Mutating a minibinder against a DUF1893 protein

The target was the DUF1893 domain-containing protein from a Thermoanaerobacterales bacterium.

Target sequence: MSDLEIATKHLIRHGLSIVIVKKGKIIAEDKGKGISPLLGIIDKLGDELSNASLADKVLGKAAVALSLDVGIKRLYGNIVSENAIDYVNTYGDKNIRIEAETVVPFIKNQNQTDMCPVEKLALKLDNINVIKFELRNFLDDKEKCLT

Starting minibinder: NNAVEEALRRLARQLEGLMESAGFSKYTIDVEDGRIRVRVWLPEGSEDSPRKIKLFEEIAFALRRRVERIRQ

Co-folded model of the target and the binder:
């Protein structure tokens, strides 16, 4: 059973939002929504994520860009946006694999009324450092609004 | 006002980090009179210049959005 199969089965079985597997072992998992779980895992594990496999409920462009930046080679999304696939095809190397249960034009917000704010934020950006810059600012503003 | 100026100076420090991470070696960031201005110098005739120009355009787009929010 491949690392990606392990991650995907664990994600579904336990109702998680993200699972990361490397060398047959689950090295990270979370059930939080949005991009914050992935950012937290990246902050904590860094280079340990290189050549890992990632399964996620929802993969948009920003999530894929962050994953490729840390060396994740195999990705599964229950829902994957065309923006995410386009990013892999443009900036990924030939060893990158992305799988999807369902492909959608773009990731929608929780209410299904508009584009997900993180997806919208990443639409015009290709450089990972600019994407990270915008994501950090976006999350800081969201924290202020909640308090 | 002082709050806008302070926020722009904080943004300028964050932007310095971004410019370095993006690989720009010759640039300035100035905050004066409630404005922030970024200038870059690119080598002439470099094959890398079109990529750096596109990258600077992305940075400028992000910067404009942040400045608009600071001034609201």
């Amino acid at each position: 059973m491949s690392d990606l199969e392990i991650a995907t089965k664990h994600l579904i079985r336990h109702g998680l939002s993200i699972v990361i597997v490397k060398k047959g072992k689950i090295i990270a998992e979370d059930k939080g929504k949005g991009i914050s779980p992935l950012l937290g895992i990246i902050d904590k594990l860094g280079d340990e994520l290189s050549n890992a496999s990632l399964a996620d409920k929802v993969l948009g462009k920003a999530a894929v860009a962050l994953s490729l930046d840390v060396g994740i080679k195999r990705l599964y999304g229950n829902i994957v946006s065309e923006n995410a696939i386009d990013y892999v095809n443009t900036y990924g190397d030939k060893n990158i694999r992305i799988e999807a249960e369902t492909v959608v034009p773009f990731i929608k917000n929780q209410n299904q009324t508009d584009m997900c704010p993180v997806e919208k934020l990443a639409l015009k950006l290709d450089n990972i450092n600019v994407i990270k810059f915008e994501l950090r600012n976006f999350l800081d503003d969201k924290e202020k609004c909640l308090t | 006002n002082n709050a806008v100026e302070e926020a722009l100076r904080r943004l300028a420090r964050q932007l310095e980090g971004l410019m370095e991470s993006a690989g720009f070696s010759k640039y300035t960031i100035d905050v004066e009179d409630g404005r922030i201005r970024v200038r870059v110098w690119l080598p002439e005739g470099s094959e890398d210049s079109p990529r750096k120009i596109k990258l600077f355009e992305e940075i400028a787009f992000a910067l404009r959005r942040r400045v608009e929010r600071i001034r609201q």

Every structure and binding outcome here was computed, not measured.

The Ala62Val + Leu63Ala mutant was predicted to bind more avidly than the starting design, which had no reliable pose, and became the baseline. Val62, on the binder's second helix, nestled against target Leu125, Phe133 and Glu134, while Ala63 made no lasting contact. Valine's extra methyl groups probably filled a largely hydrophobic patch, though the two mutations were not tested separately.

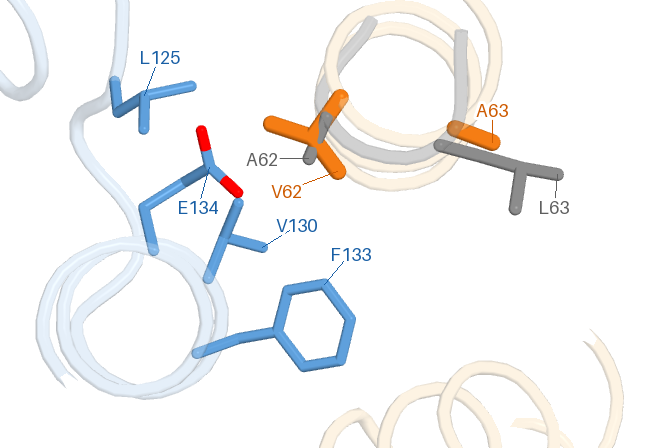
Ala62Val + Leu63Ala by target Leu125, Val130, Phe133 and Glu134, with old side chains gray, new ones orange and target residues blue. Dashes in these pictures mark polar contacts in a single prediction; only those that persist from model to model count as bonds in the text.

Leu55His + Glu58Tyr greatly destabilized the modelled complex, leaving its pose uncertain. On the second helix, Leu55 had rested on target Asn127, while Glu58 had lain against target Leu125 and Val130 and hydrogen-bonded to the backbone of target Asp126 and Asn127. A carboxylate suits a loop's backbone NH groups, and tyrosine probably could not replace it.

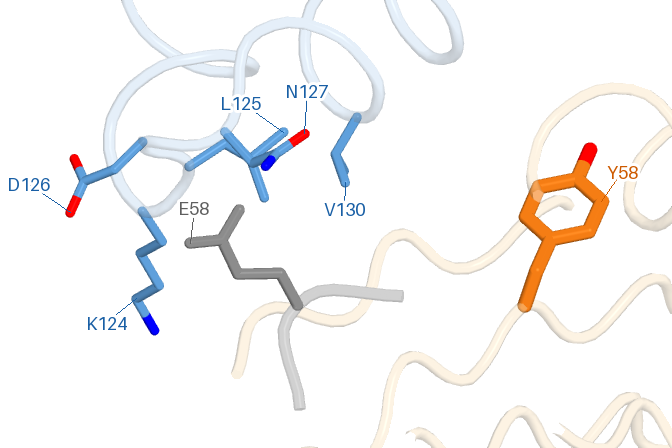
Glu58Tyr, laid onto the earlier pose, near target Lys124, Leu125, Asp126, Asn127 and Val130.

Against the baseline, Gln14Ile + Glu58His + Val62Thr was predicted to be far weaker, with no dependable pose. Gln14, on the first helix, had leaned on target Phe133. The mutant also gave up the Glu58 carboxylate and put a hydroxyl on the greasy patch at position 62, so several causes were plausible.

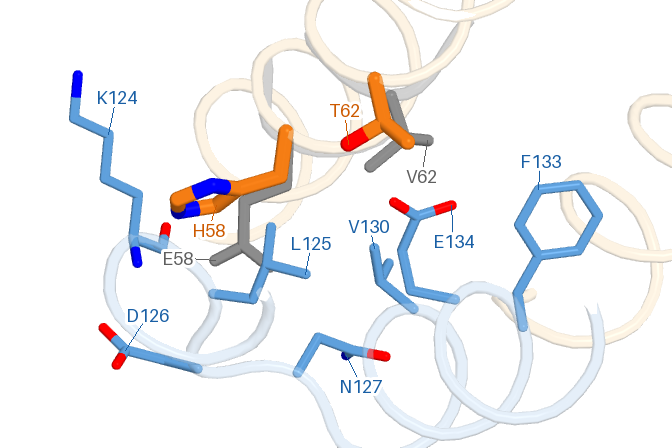
Glu58His + Val62Thr, laid onto the earlier pose, by the target's Lys124 to Asn127 loop, Val130, Phe133 and Glu134.

Carrying Glu58Lys + Arg66His, the binder was expected to bind worse than the baseline. Lysine removed the like-charge pairing with target Asp126, but its backbone hydrogen bonds went to target Lys124 and Leu125, and binder Lys54 lost its salt bridge to Asp126. On the second helix, His66 traded arginine's hydrogen bond with target Asn137 for one with Glu134, while binder Gln14 picked up Asn137. The new bonds apparently did not make up for the old.

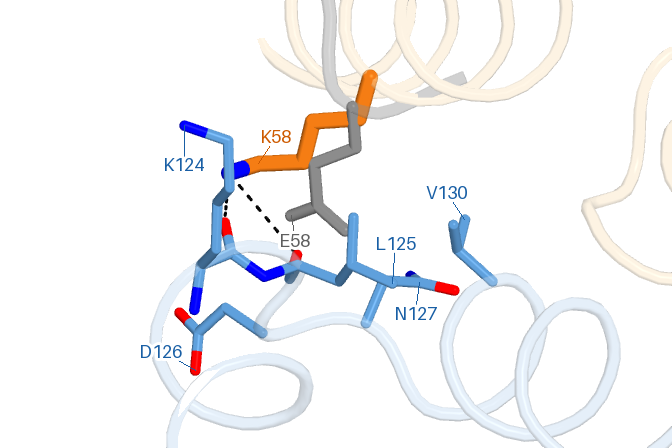
Glu58Lys near target Lys124, Leu125, Asp126, Asn127 and Val130.

Leu18Gln weakened predicted affinity, and the pose became unreliable. Leu18, on the first helix, had sat against target Asn129, Val130 and Phe133. This lone mutation pinned the loss on position 18, probably because a polar amide covered valine and phenylalanine poorly.

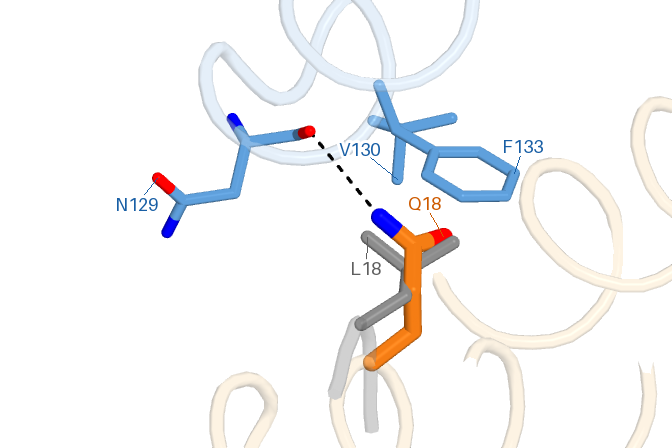
Leu18Gln by target Asn129, Val130 and Phe133.

Applied to the baseline, Leu18Ala + Ser21Arg + Lys54Arg strongly disfavored predicted binding and gave no trustworthy pose. Alanine removed most of Leu18's hydrophobic bulk, and arginine replaced a small first-helix serine that had grazed target Asn129. Arg54 kept the charge that had paired with target Asp126, making the other two mutations the likelier culprits.

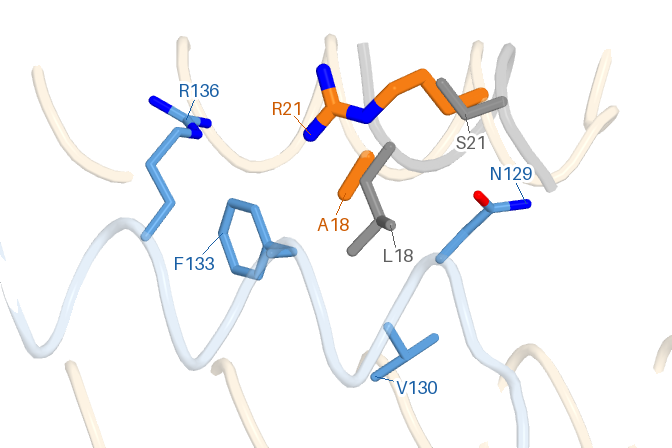
Leu18Ala + Ser21Arg by target Asn129, Val130, Phe133 and Arg136.

The Leu15Asn + Leu55Ile + Glu58Tyr mutant was predicted to bind far less avidly than the baseline, and its placement was uncertain. Leu15, on the first helix, had been another nonpolar partner for target Phe133. Isoleucine was a mild change beside target Asn127, so the polar Asn15 and the missing Glu58 carboxylate were more suspect.

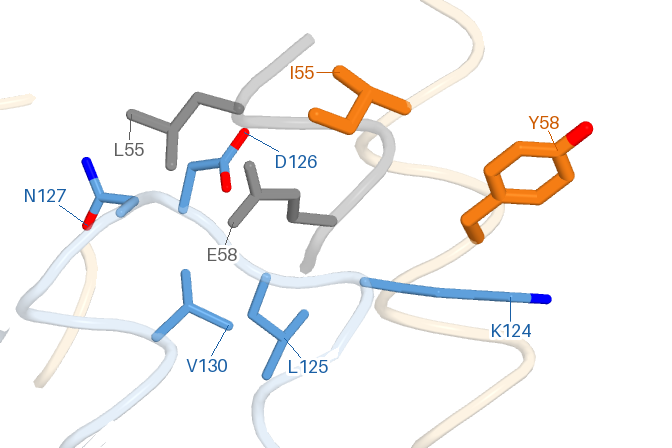
Glu58Tyr + Leu55Ile, laid onto the earlier pose, by the target's Lys124 to Asn127 loop and Val130.

Leu15Thr + Ala22Ile destabilized the predicted complex. The shorter Thr15 only skimmed target Phe133. On the first helix, Ile22 brushed target Asn127, Asn129 and Val130, where alanine had made no regular contact, but that seemed too little to offset the lost leucine.

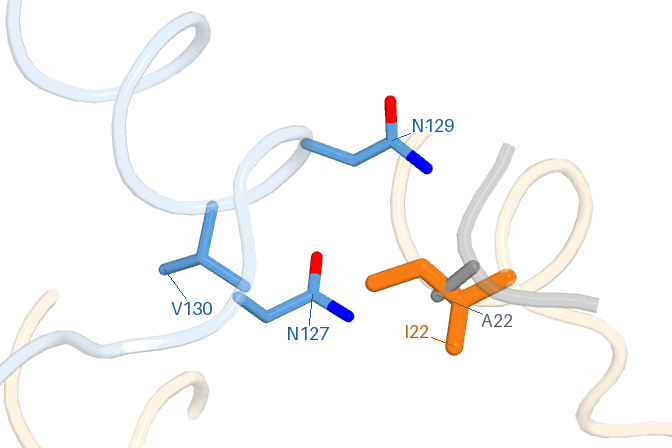
Ala22Ile near target Asn127, Asn129 and Val130.

Compared with the baseline, Gln14Lys + Ile59Thr was computed to be far weaker and yielded no reliable pose. Gln14 had lain on target Phe133, and Ile59, on the second helix, had only grazed target Val130. Threonine may have loosened nearby hydrophobic packing, but these contacts did not explain so large a loss.

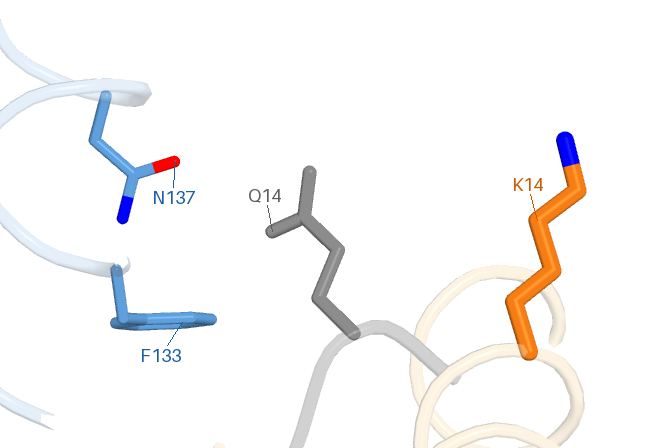
Gln14Lys, laid onto the earlier pose, near target Phe133 and Asn137.

With Glu58His + Val62Gly, the binder was expected to bind much worse than the baseline, and its pose was doubtful. Histidine lacked the carboxylate that had held the target's loop. Glycine left nothing to pack against target Leu125 and Phe133, and it also tends to destabilize helices.

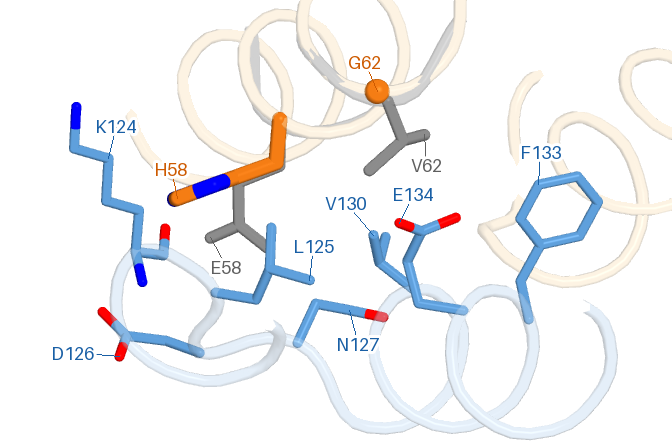
Glu58His + Val62Gly, laid onto the earlier pose, by the target's Lys124 to Asn127 loop, Val130, Phe133 and Glu134.

Leu15Ile + Phe61Gln lowered predicted affinity. Ile15 lost steady contact with target Phe133, suggesting that leucine's shape mattered as well as its greasiness. On the second helix, Phe61 had rested on target Lys124, whereas Gln61 only brushed Lys124 and Leu125. Binder Arg66 gained a salt bridge to target Asp141, apparently without making up the difference.

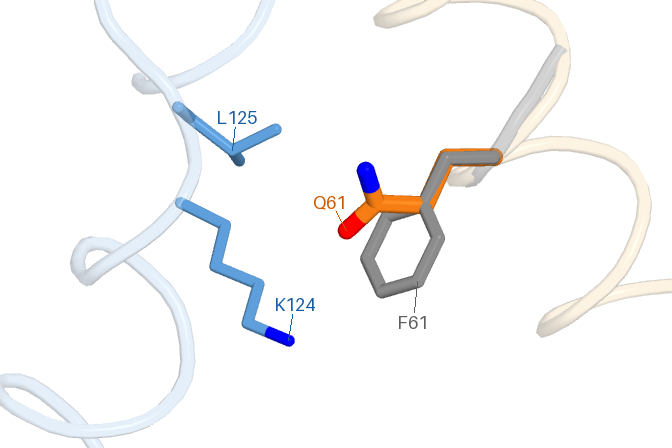
Phe61Gln near target Lys124 and Leu125.

Added to the baseline, Ala22Thr + Glu68Ala favored predicted binding, and both mutations were kept. Thr22 lightly touched target Asn127, Asn129 and Val130, as Ile22 had, but with Leu15 intact. Its hydroxyl may have suited the asparagine-lined edge. Position 68, on the second helix, had no steady target contact either way, so the source of the gain was unclear.

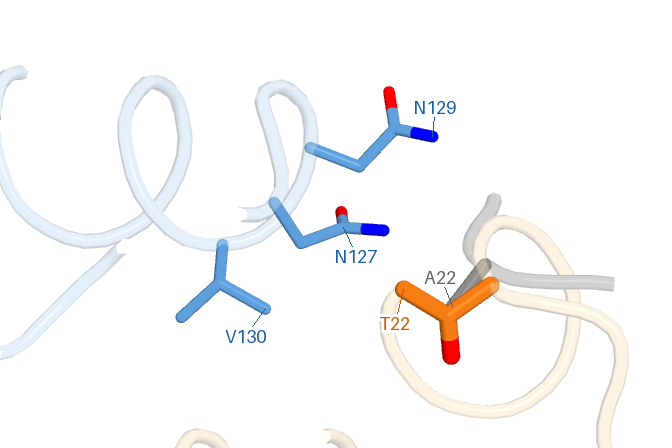
Ala22Thr near target Asn127, Asn129 and Val130.

The Phe61Leu mutant was predicted to bind more avidly than the baseline and replaced it. Like phenylalanine, leucine lay against target Lys124, whose long carbon chain can support nonpolar packing. Binder Arg65 gained a hydrogen bond to the backbone of target Leu121, and binder Arg66 a salt bridge to target Asp141. Leucine perhaps let the helix settle better while preserving the packing that glutamine had weakened.

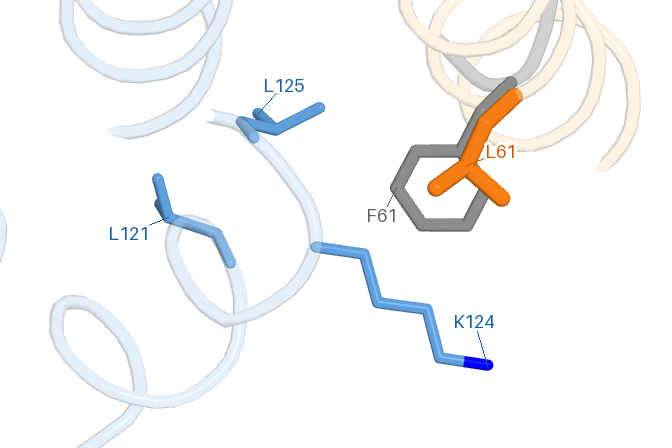
Phe61Leu by target Leu121, Lys124 and Leu125.

Arg51Glu + Leu55Thr + Arg69His stabilized the modelled complex, and all three second-helix mutations were carried forward. Position 51 made no lasting target contact before or after, and Thr55 packed on target Asn127 as leucine had. His69 stayed against target Asp141, swapping a salt bridge for a hydrogen bond. Binder Arg66 had already been pairing with that aspartate, so a second arginine may have been unnecessary, but the contacts did not clearly explain the gain.

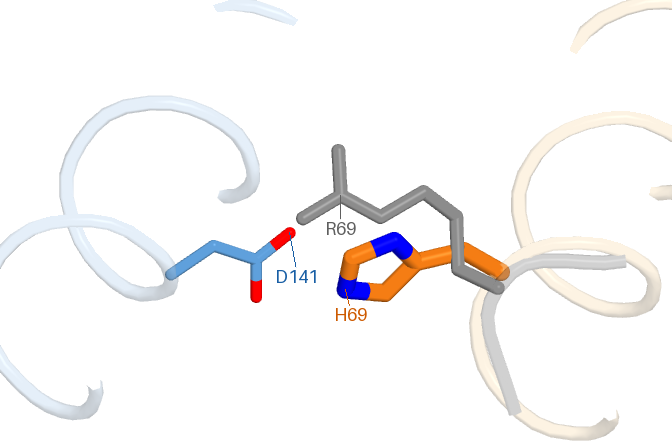
Arg69His beside target Asp141.

Next to the baseline, Ser21Glu + Tyr27Phe was predicted to be far weaker, with no credible pose. Ser21 had hydrogen-bonded through its backbone to target Asn129, and a large charged side chain may have disturbed that close approach, as arginine might have earlier. Tyr27, on the binder's first strand, had no steady target contact, though losing its hydroxyl could have affected the fold.

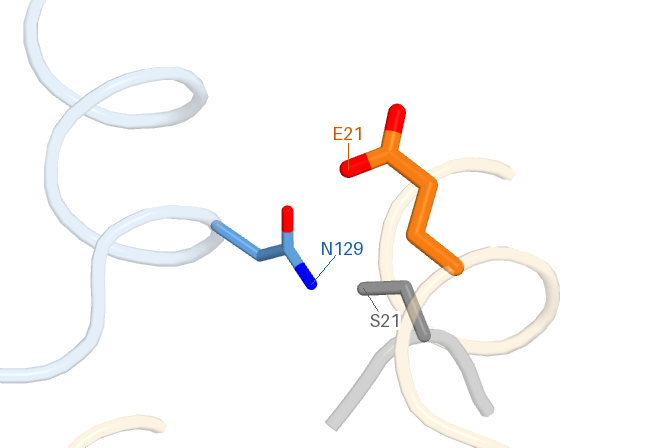
Ser21Glu beside target Asn129.

Carrying Ile36Val, the binder was expected to bind much like the baseline, which stayed unchanged. Neither residue at this second-strand position made lasting contact with the target, and losing one carbon was apparently tolerated.

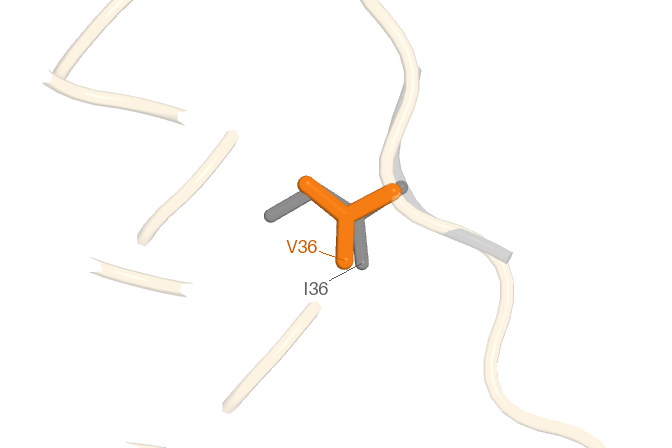
Ile36Val, with no target residue close enough to draw.

Glu6Ala + Gln14Arg improved predicted affinity, and both mutations were kept. Arg14 retained the packing on target Phe133 and added a hydrogen bond to target Asn137, while position 6, on the first helix, had no steady target contact either way. Arginine's long chain and flat guanidinium plausibly served both partners, though its contribution was not isolated. Lysine had been tried here only alongside Ile59Thr, so the two could not be compared directly.

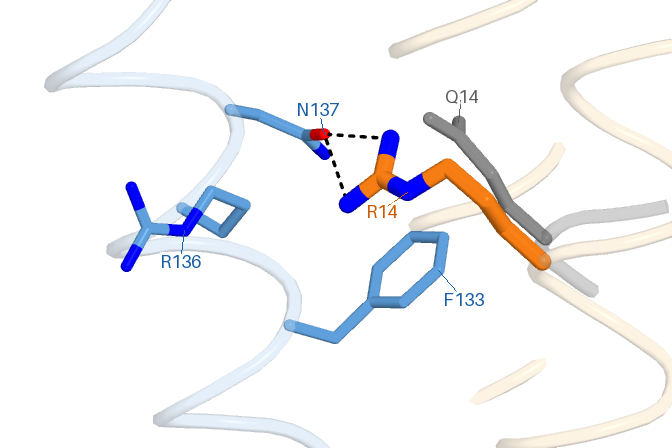
Gln14Arg by target Phe133, Arg136 and Asn137.

That last mutant was the best overall, with a confidently modelled interface and far better predicted binding than the starting design. It carried Glu6Ala + Gln14Arg + Ala22Thr + Arg51Glu + Leu55Thr + Phe61Leu + Ala62Val + Leu63Ala + Glu68Ala + Arg69His.

Final sequence: NNAVEAALRRLARRLEGLMESTGFSKYTIDVEDGRIRVRVWLPEGSEDSPEKIKTFEEIALVARRRVAHIRQ

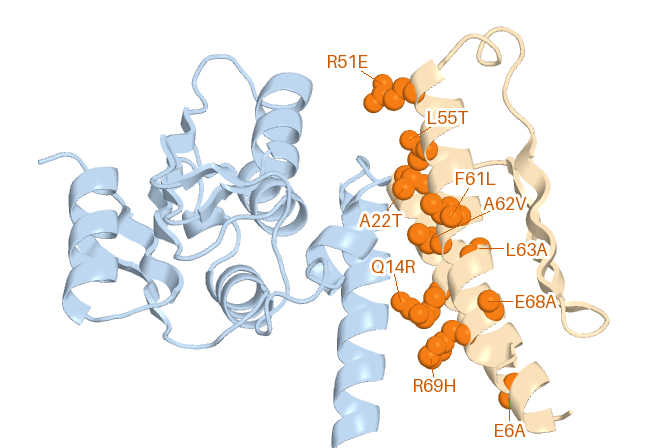
The final complex, with the target pale blue, the binder pale orange and side chains that differ from the start as orange spheres.

The predictions favored a hydrophobic center, with binder Leu15, Leu18 and Val62 together covering target Leu125, Val130 and Phe133, and binder Leu61 against target Lys124. At the target's loop, they favored Glu58 bonding to the backbone despite the nearby negative charge, Lys54 pairing with Asp126, and Thr55 resting on Asn127. Around the rim, they favored a small Ser21 at target Asn129 and hydrogen-bond donors elsewhere: Arg14 for target Asn137, Arg65 for target Glu134 and the Leu121 backbone, and Arg66 and His69 for target Asp141.

They disfavored polar or undersized residues at binder positions 15, 18, 61 and 62, isoleucine at 15, large charged residues at 21, and every replacement tried for Glu58. Of these warnings, only the one against glutamine at 18 rested on a single mutation, and the rest were inferred from combinations.